Scientist: The nanobody covers a largely helical surface on a type II toxin-antitoxin system RelE/ParE family toxin from Marivirga.

The target is MEVVITEPAEKSLKNIYCRFEADIAIKFTNKILDRADTLQTFSNRGRLVDELQSLQQEHRYIIERNYKIIAKQKNAKVYVTDVFDMNNDPGKIKINHQS

The starting nanobody is QVKLEESGGGSVQAGGSLRLSCAASGHIDSNSEMGWFRQVPGKEREGVARILLRLGFPWYADSVRDRFTISQDNAKNTVYLQMNSLKLEDTAIYYCTLLSTVSSLRSSPIEVWGQGTQVTVSS

The two are predicted to dock like this:
């Protein structure tokens, strides 16, 4: 199943990449992307995101380090909708998904 | 073995522009980062700009932010550094760099350096 990184998730990844020294930035960013790529094979992996249940889109998350990789399935694709730093306020997850 | 070749250096008056190119020969993992360091003789090398090839994410040192732009042409395995509004303090040898993690779980980063290209900014 194709994994698509959405614009909000790319913004989160760019923020991670830009925060760290070169060696750390490339390592963390690539680990997150490699973890997200596992959803190509295991597309229903992860736990439901409690903060997004009101959207009724069955967002799930998997974890890499201190980040939640938040994704949903639609039209036979997996969309990564956010890469969320768990040190931040969980309420921001809902804000990041408001249109 | 990856080999890096810089080009585009030279002399320019302050306020001018130059464009550096770095071509990589050999196989480059998409998880690689390419970028530029510079060195003034007698001083330590400092990072200038880098780009994560997989997603095109750029990073810039504060001293060059908004004046320099890094970009890539993945079809040619080449990155470019567009240097605008050049200042006297930008005079240095500019080195292309490649940093690669073949797998984040299995290997230390591999670091490759070019031979360097001189940039000279005059008043």
């Amino acid at each position: 199943m194709e994994v698509v990184i959405t614009e909000p998730a790319e913004k989160s990844l760019k923020n991670i990449y830009c925060r760290f020294e070169a060696d750390i930035a490339i390592k963390f960013t690539n680990k997150i992307l490699d973890r997200a790529d596992t959803l190509q094979t295991f597309s229903n992996r992860g736990r439901l995101v409690d903060e997004l249940q009101s959207l009724q889109q069955e967002h799930r998350y998997i974890i890499e380090r201190n980040y939640k990789i938040i994704a949903k399935q639609k039209n036979a694709k997996v969309y990564v909708t956010d890469v969320f730093d768990m040190n931040n306020d969980p309420g921001k997850i809902k804000i990041n998904h408001q249109s | 073995q990856v080999k890096l070749e810089e080009s585009g250096g030279g002399s320019v008056q302050a306020g001018g522009s130059l464009r550096l190119s770095c071509a990589a020969s050999g196989h480059i993992d998409s998880n690689s980062e390419m970028g530029w360091f510079r060195q003034v003789p007698g001083k330590e090398r400092e990072g200038v700009a880098r780009i994560l090839l997989r997603l095109g994410f750029p990073w810039y040192a504060d001293s060059v932010r908004d004046r320099f732009t890094i970009s890539q042409d993945n079809a040619k395995n080449t990155v470019y550094l567009q240097m605008n509004s050049l200042k006297l303090e930008d005079t240095a040898i500019y080195y292309c760099t490649l940093l690669s993690t073949v797998s984040s779980l299995r290997s230390s980063p591999i670091e490759v350096w070019g031979q360097g290209t001189q940039v000279t900014v005059s008043s």

Colleague: Numbering is sequential along each chain. All structures, and every verdict on whether binding strengthens, weakens or holds, come from computation rather than measurement. Each trial mutates the reference, the best nanobody so far.

Scientist: What about E33R with R50K? Glu33 in CDR1 and Arg50 in CDR2 both hydrogen-bond to the target's Tyr17, and Arg50 also touches its Phe20 and Ala22.

Colleague: Predicted affinity falls, and no reliable pose emerges. Neighboring positive charges may disrupt the bonding around Tyr17, but neither mutation can be blamed individually.

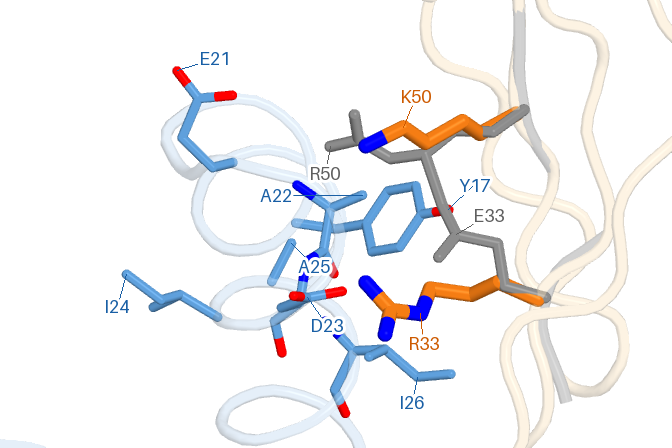
E33R and R50K are overlaid on the earlier pose near Tyr17, Ala22 and Ile26, with old side chains gray, new ones orange and target residues blue. In every panel, a dashed line is a polar contact in that particular model; the text goes by what most predictions agree on, which may be fewer bonds.

Scientist: And R54A? Arg54 in CDR2 lies against the target's Leu33 and forms salt bridges with Asp34 and Asp37.

Colleague: Again predicted affinity falls, with the pose uncertain. Alanine presumably lacks the reach and charge for that patch.

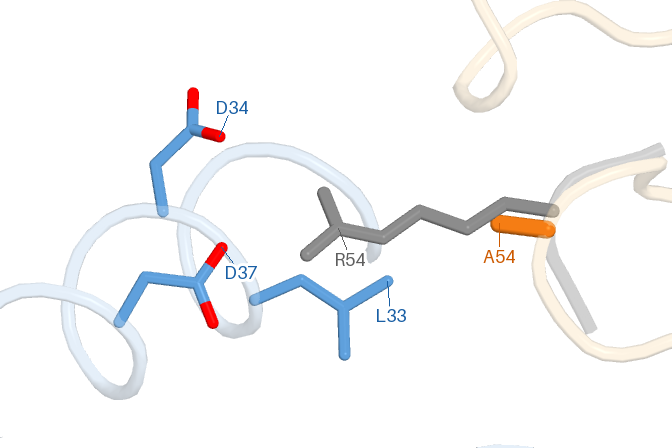
R54A is shown with the target's Leu33, Asp34 and Asp37.

Scientist: What does E33I do, given Glu33's hydrogen bond and packing with the target's Tyr17?

Colleague: It raises predicted affinity and becomes the reference. Ile33 touches both Tyr17 and Ile26 on the target, suggesting that this spot prefers a hydrophobic group. The binder's Phe57 gains a backbone hydrogen bond to Tyr17, though its Arg54 loses the bridge to Asp34.

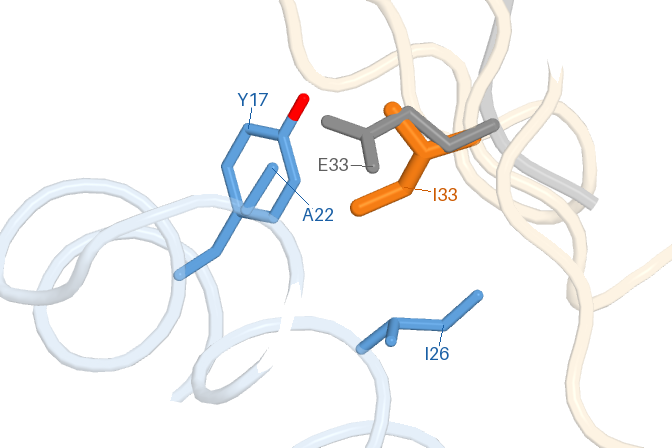
E33I is shown with the target's Tyr17, Ala22 and Ile26.

Scientist: How about L55F with S107D? Leu55 in CDR2 touches the target's Leu33, while Ser107 in CDR3 has no lasting contact.

Colleague: Predicted affinity rises, and both are kept. Phe55 spreads across the target's Ile5, Glu10, Leu13 and Leu33. Asp107 makes a salt bridge with Lys31 and a backbone hydrogen bond with Lys27. Broader packing and charge pairing could each contribute.

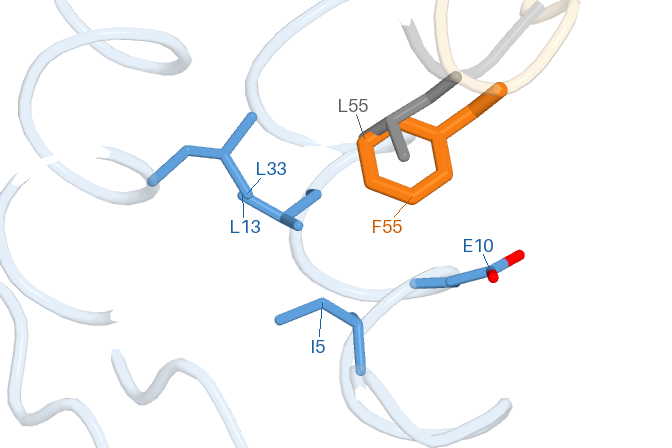
L55F is shown with the target's Ile5, Glu10, Leu13 and Leu33.

Scientist: Suppose I33E and F55L restore the original residues, replacing Ile33 against the target's Tyr17 and Ile26, and Phe55 across that patch.

Colleague: Then predicted affinity falls. Glu33 hydrogen-bonds to Tyr17, but Leu55 reaches only Leu33, and several backbone hydrogen bonds with Tyr17 disappear. Poorer hydrophobic packing is a plausible cause.

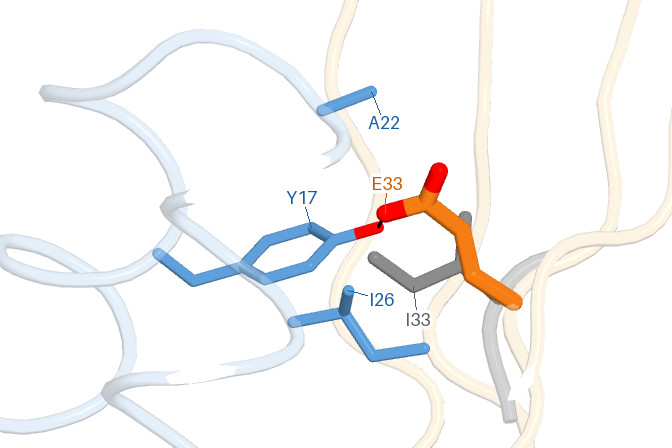
I33E is shown with the target's Tyr17, Ala22 and Ile26.

Scientist: And N31Y in CDR1, where Asn31 touches the target's Asn30 and shares a backbone hydrogen bond with it?

Colleague: The mutation lowers predicted affinity. Tyr31 contacts the target's Asn30 and Leu33 and hydrogen-bonds to Asp37, but that backbone bond goes, along with others elsewhere. The ring may unsettle its neighbors.

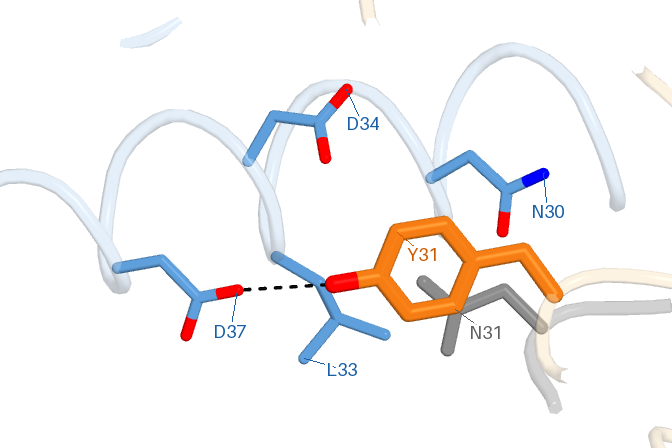
N31Y is shown with the target's Asn30, Leu33, Asp34 and Asp37.

Scientist: What of L99I in CDR3? Leu99 rests on the target's Ala22, Asp23 and Ile26.

Colleague: Predicted affinity is about the same, so the reference stands. Ile99 retains only Ile26, yet a similar hydrophobic side chain apparently suffices.

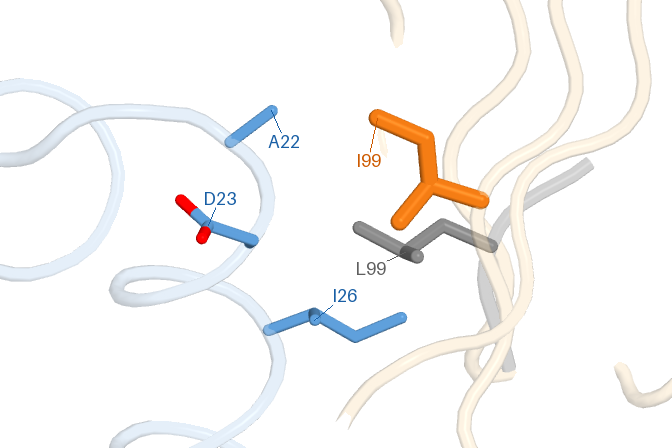
L99I is shown with the target's Ala22, Asp23 and Ile26.

Scientist: Leu105 in CDR3 has no persistent contact with the target. What happens with L105N?

Colleague: Predicted affinity rises, giving a new reference. Asn105 makes no lasting contact either, and the binder's Ile51 and Asp107 lose backbone hydrogen bonds. The contacts do not explain this gain.

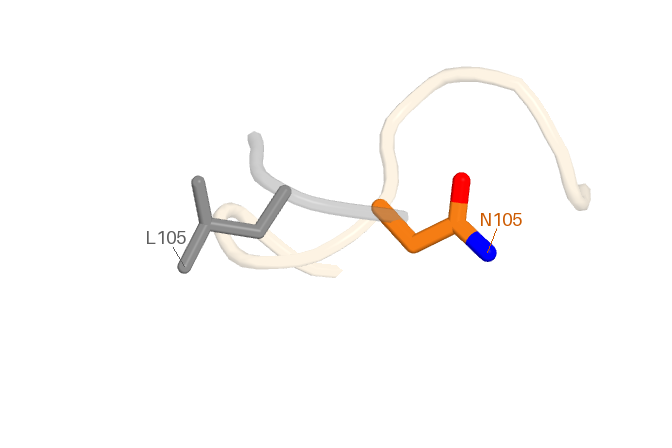
L105N is shown with the old binder overlaid on the new pose and no target residue near enough to draw.

Scientist: And F57D? Phe57 in CDR2 covers the target's Glu10, Leu13, Lys14 and Tyr17, with a backbone hydrogen bond to Tyr17.

Colleague: Predicted affinity falls sharply. Asp57 touches only Lys14, and the binder's Arg50 loses contacts with Tyr17. A short, charged group probably cannot replace the ring's broad nonpolar face.

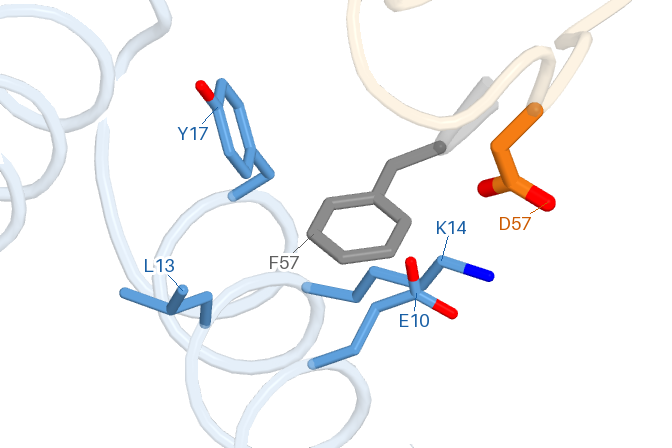
F57D is shown with the target's Glu10, Leu13, Lys14 and Tyr17.

Scientist: What about F55H, with Phe55 currently against the target's Glu10, Leu13 and Leu33?

Colleague: There is a large fall in predicted affinity, although the binder's Arg54 regains its salt bridges. His55 reaches only Leu33, as leucine does. The patch seems to need both size and hydrophobicity.

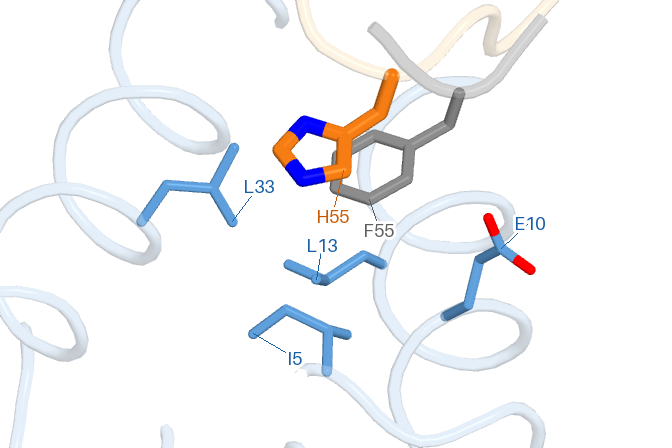
F55H is shown with the target's Ile5, Glu10, Leu13 and Leu33.

Scientist: And I33E alone, where Ile33 sits against the target's Tyr17 and Ile26?

Colleague: Predicted affinity falls. Glu33 hydrogen-bonds to Tyr17 but misses Ile26, while the binder's Arg50, Phe57 and Trp59 each lose a contact with Tyr17. Isoleucine likely supports the whole cluster around that ring.

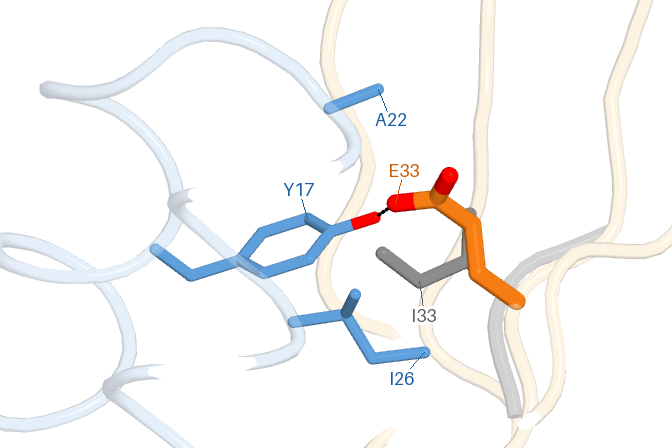
I33E is shown beside the target's Tyr17, Ala22 and Ile26.

Scientist: Ser100 in CDR3 only grazes the target's Ile26. How does S100G fare?

Colleague: Predicted affinity falls steeply. Gly100 also just brushes Ile26, but the binder's Thr101 loses its hydrogen bond to the target's Asn30. Glycine may loosen the loop, since the direct contact explains little.

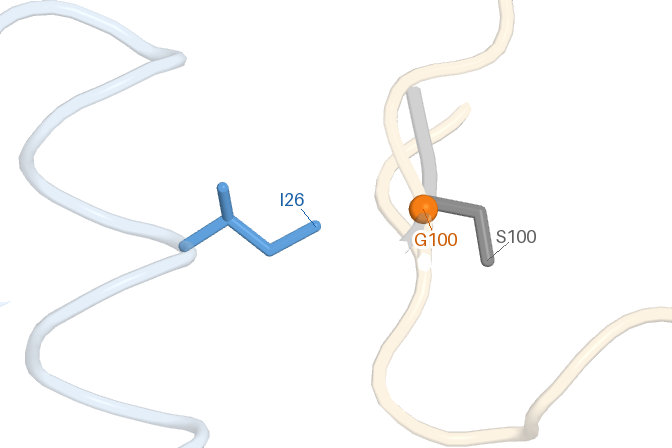
S100G is shown with the target's Ile26.

Scientist: What about P109V in CDR3, where Pro109 leans on the target's Lys27?

Colleague: Predicted affinity rises, and the reference takes on Val109. It touches both Lys27 and Ile26, while the binder's Leu99 gives up Ile26. The branched side chain may fit that hydrophobic spot better.

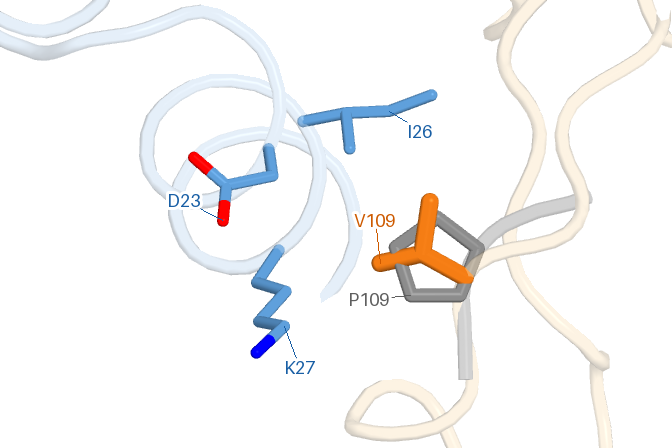
P109V is shown with the target's Asp23, Ile26 and Lys27.

Scientist: And R50L with T101S? Arg50 hydrogen-bonds to the backbone of the target's Tyr17 and Phe20. Thr101 touches its Ile26 and hydrogen-bonds to its Asn30.

Colleague: Predicted affinity falls a long way, and the pose shifts. Leu50 keeps a backbone bond with Tyr17 and touches Ala22 and Ile26, while Ser101 bonds to Asp34 instead. Leucine cannot supply arginine's side-chain hydrogen bonds, which may matter, but the two effects are inseparable here.

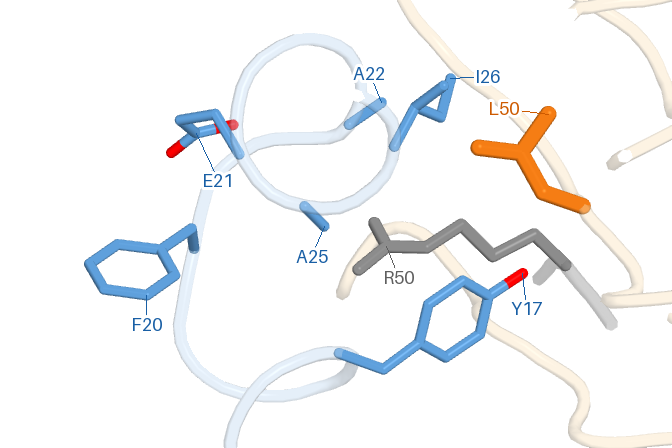
R50L is shown with the target's Tyr17, Phe20, Ala22 and Ile26.

Scientist: What does L99I do now that Leu99 touches only the target's Ala22?

Colleague: It leaves predicted affinity essentially unchanged and is not kept. Ile99 contacts Ile26 while the binder's Val109 loses it, apparently an even trade.

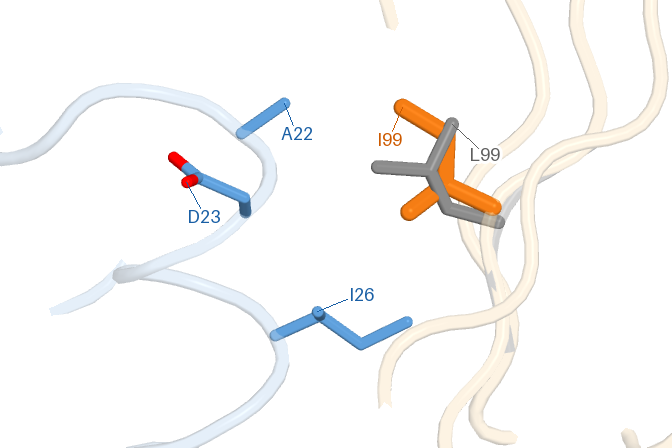
L99I is shown beside the target's Ala22, Asp23 and Ile26.

Scientist: And L99I with S103K? Leu99 rests on the target's Ala22, and Ser103 in CDR3 scarcely reaches its Asp34.

Colleague: Predicted affinity holds roughly steady, so neither is adopted. Ile99 again touches Ile26, and Lys103 only skims Asp34. Opposite charges seem to offer little without a salt bridge.

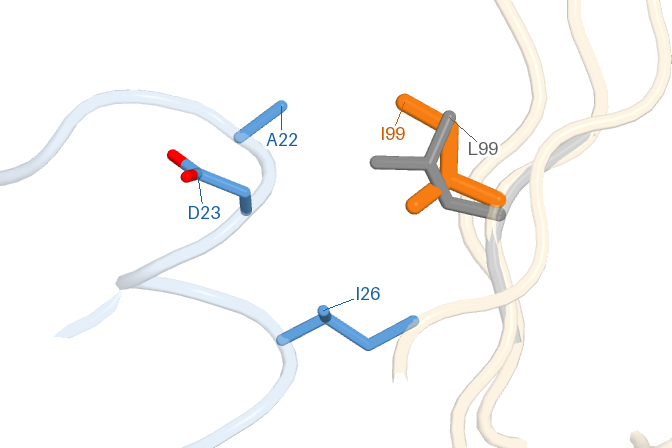
L99I is shown near the target's Ala22, Asp23 and Ile26.

Scientist: Which design is best overall?

Colleague: The one carrying E33I, L55F, L105N, S107D and P109V. Its predicted affinity is far above the start's, with a confidently modelled interface.

Its sequence is QVKLEESGGGSVQAGGSLRLSCAASGHIDSNSIMGWFRQVPGKEREGVARILLRFGFPWYADSVRDRFTISQDNAKNTVYLQMNSLKLEDTAIYYCTLLSTVSSNRDSVIEVWGQGTQVTVSS

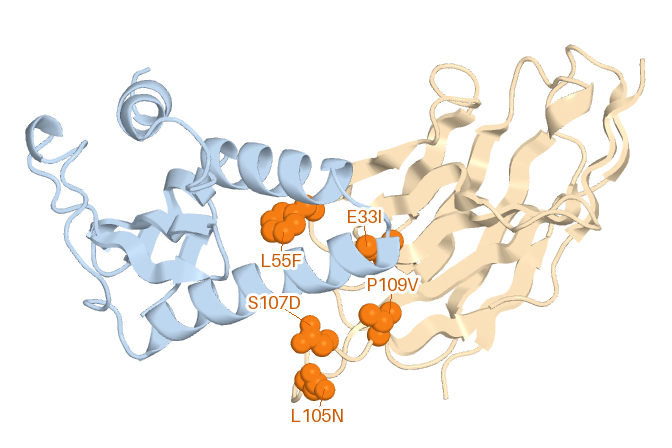
The final complex is shown with the target pale blue, the binder pale orange and side chains that differ from the start as orange spheres.

Scientist: So what does this target want from a binder?

Colleague: The predictions favor hydrophobic cover of the target's Tyr17 and Ile26, supplied by the binder's Ile33, Trp59 and Val109. They favor phenylalanines at binder positions 55 and 57, spanning the target's Leu13 and its neighbors. Position 99 accepts leucine or isoleucine.

Polar contacts complete the modelled interface. The binder's Arg50 bonds to the backbone of the target's Tyr17 and Phe20, and its Asn31 and Thr101 hold the target's Asn30. Its Arg106 and Asp107 pair with the target's Asp34 and Lys31. The predictions also favor keeping Arg54, Ser100 and, for unclear reasons, Asn105 in the binder. They disfavor charge at 33 or 57, histidine at 55, tyrosine at 31, alanine at 54 and glycine at 100.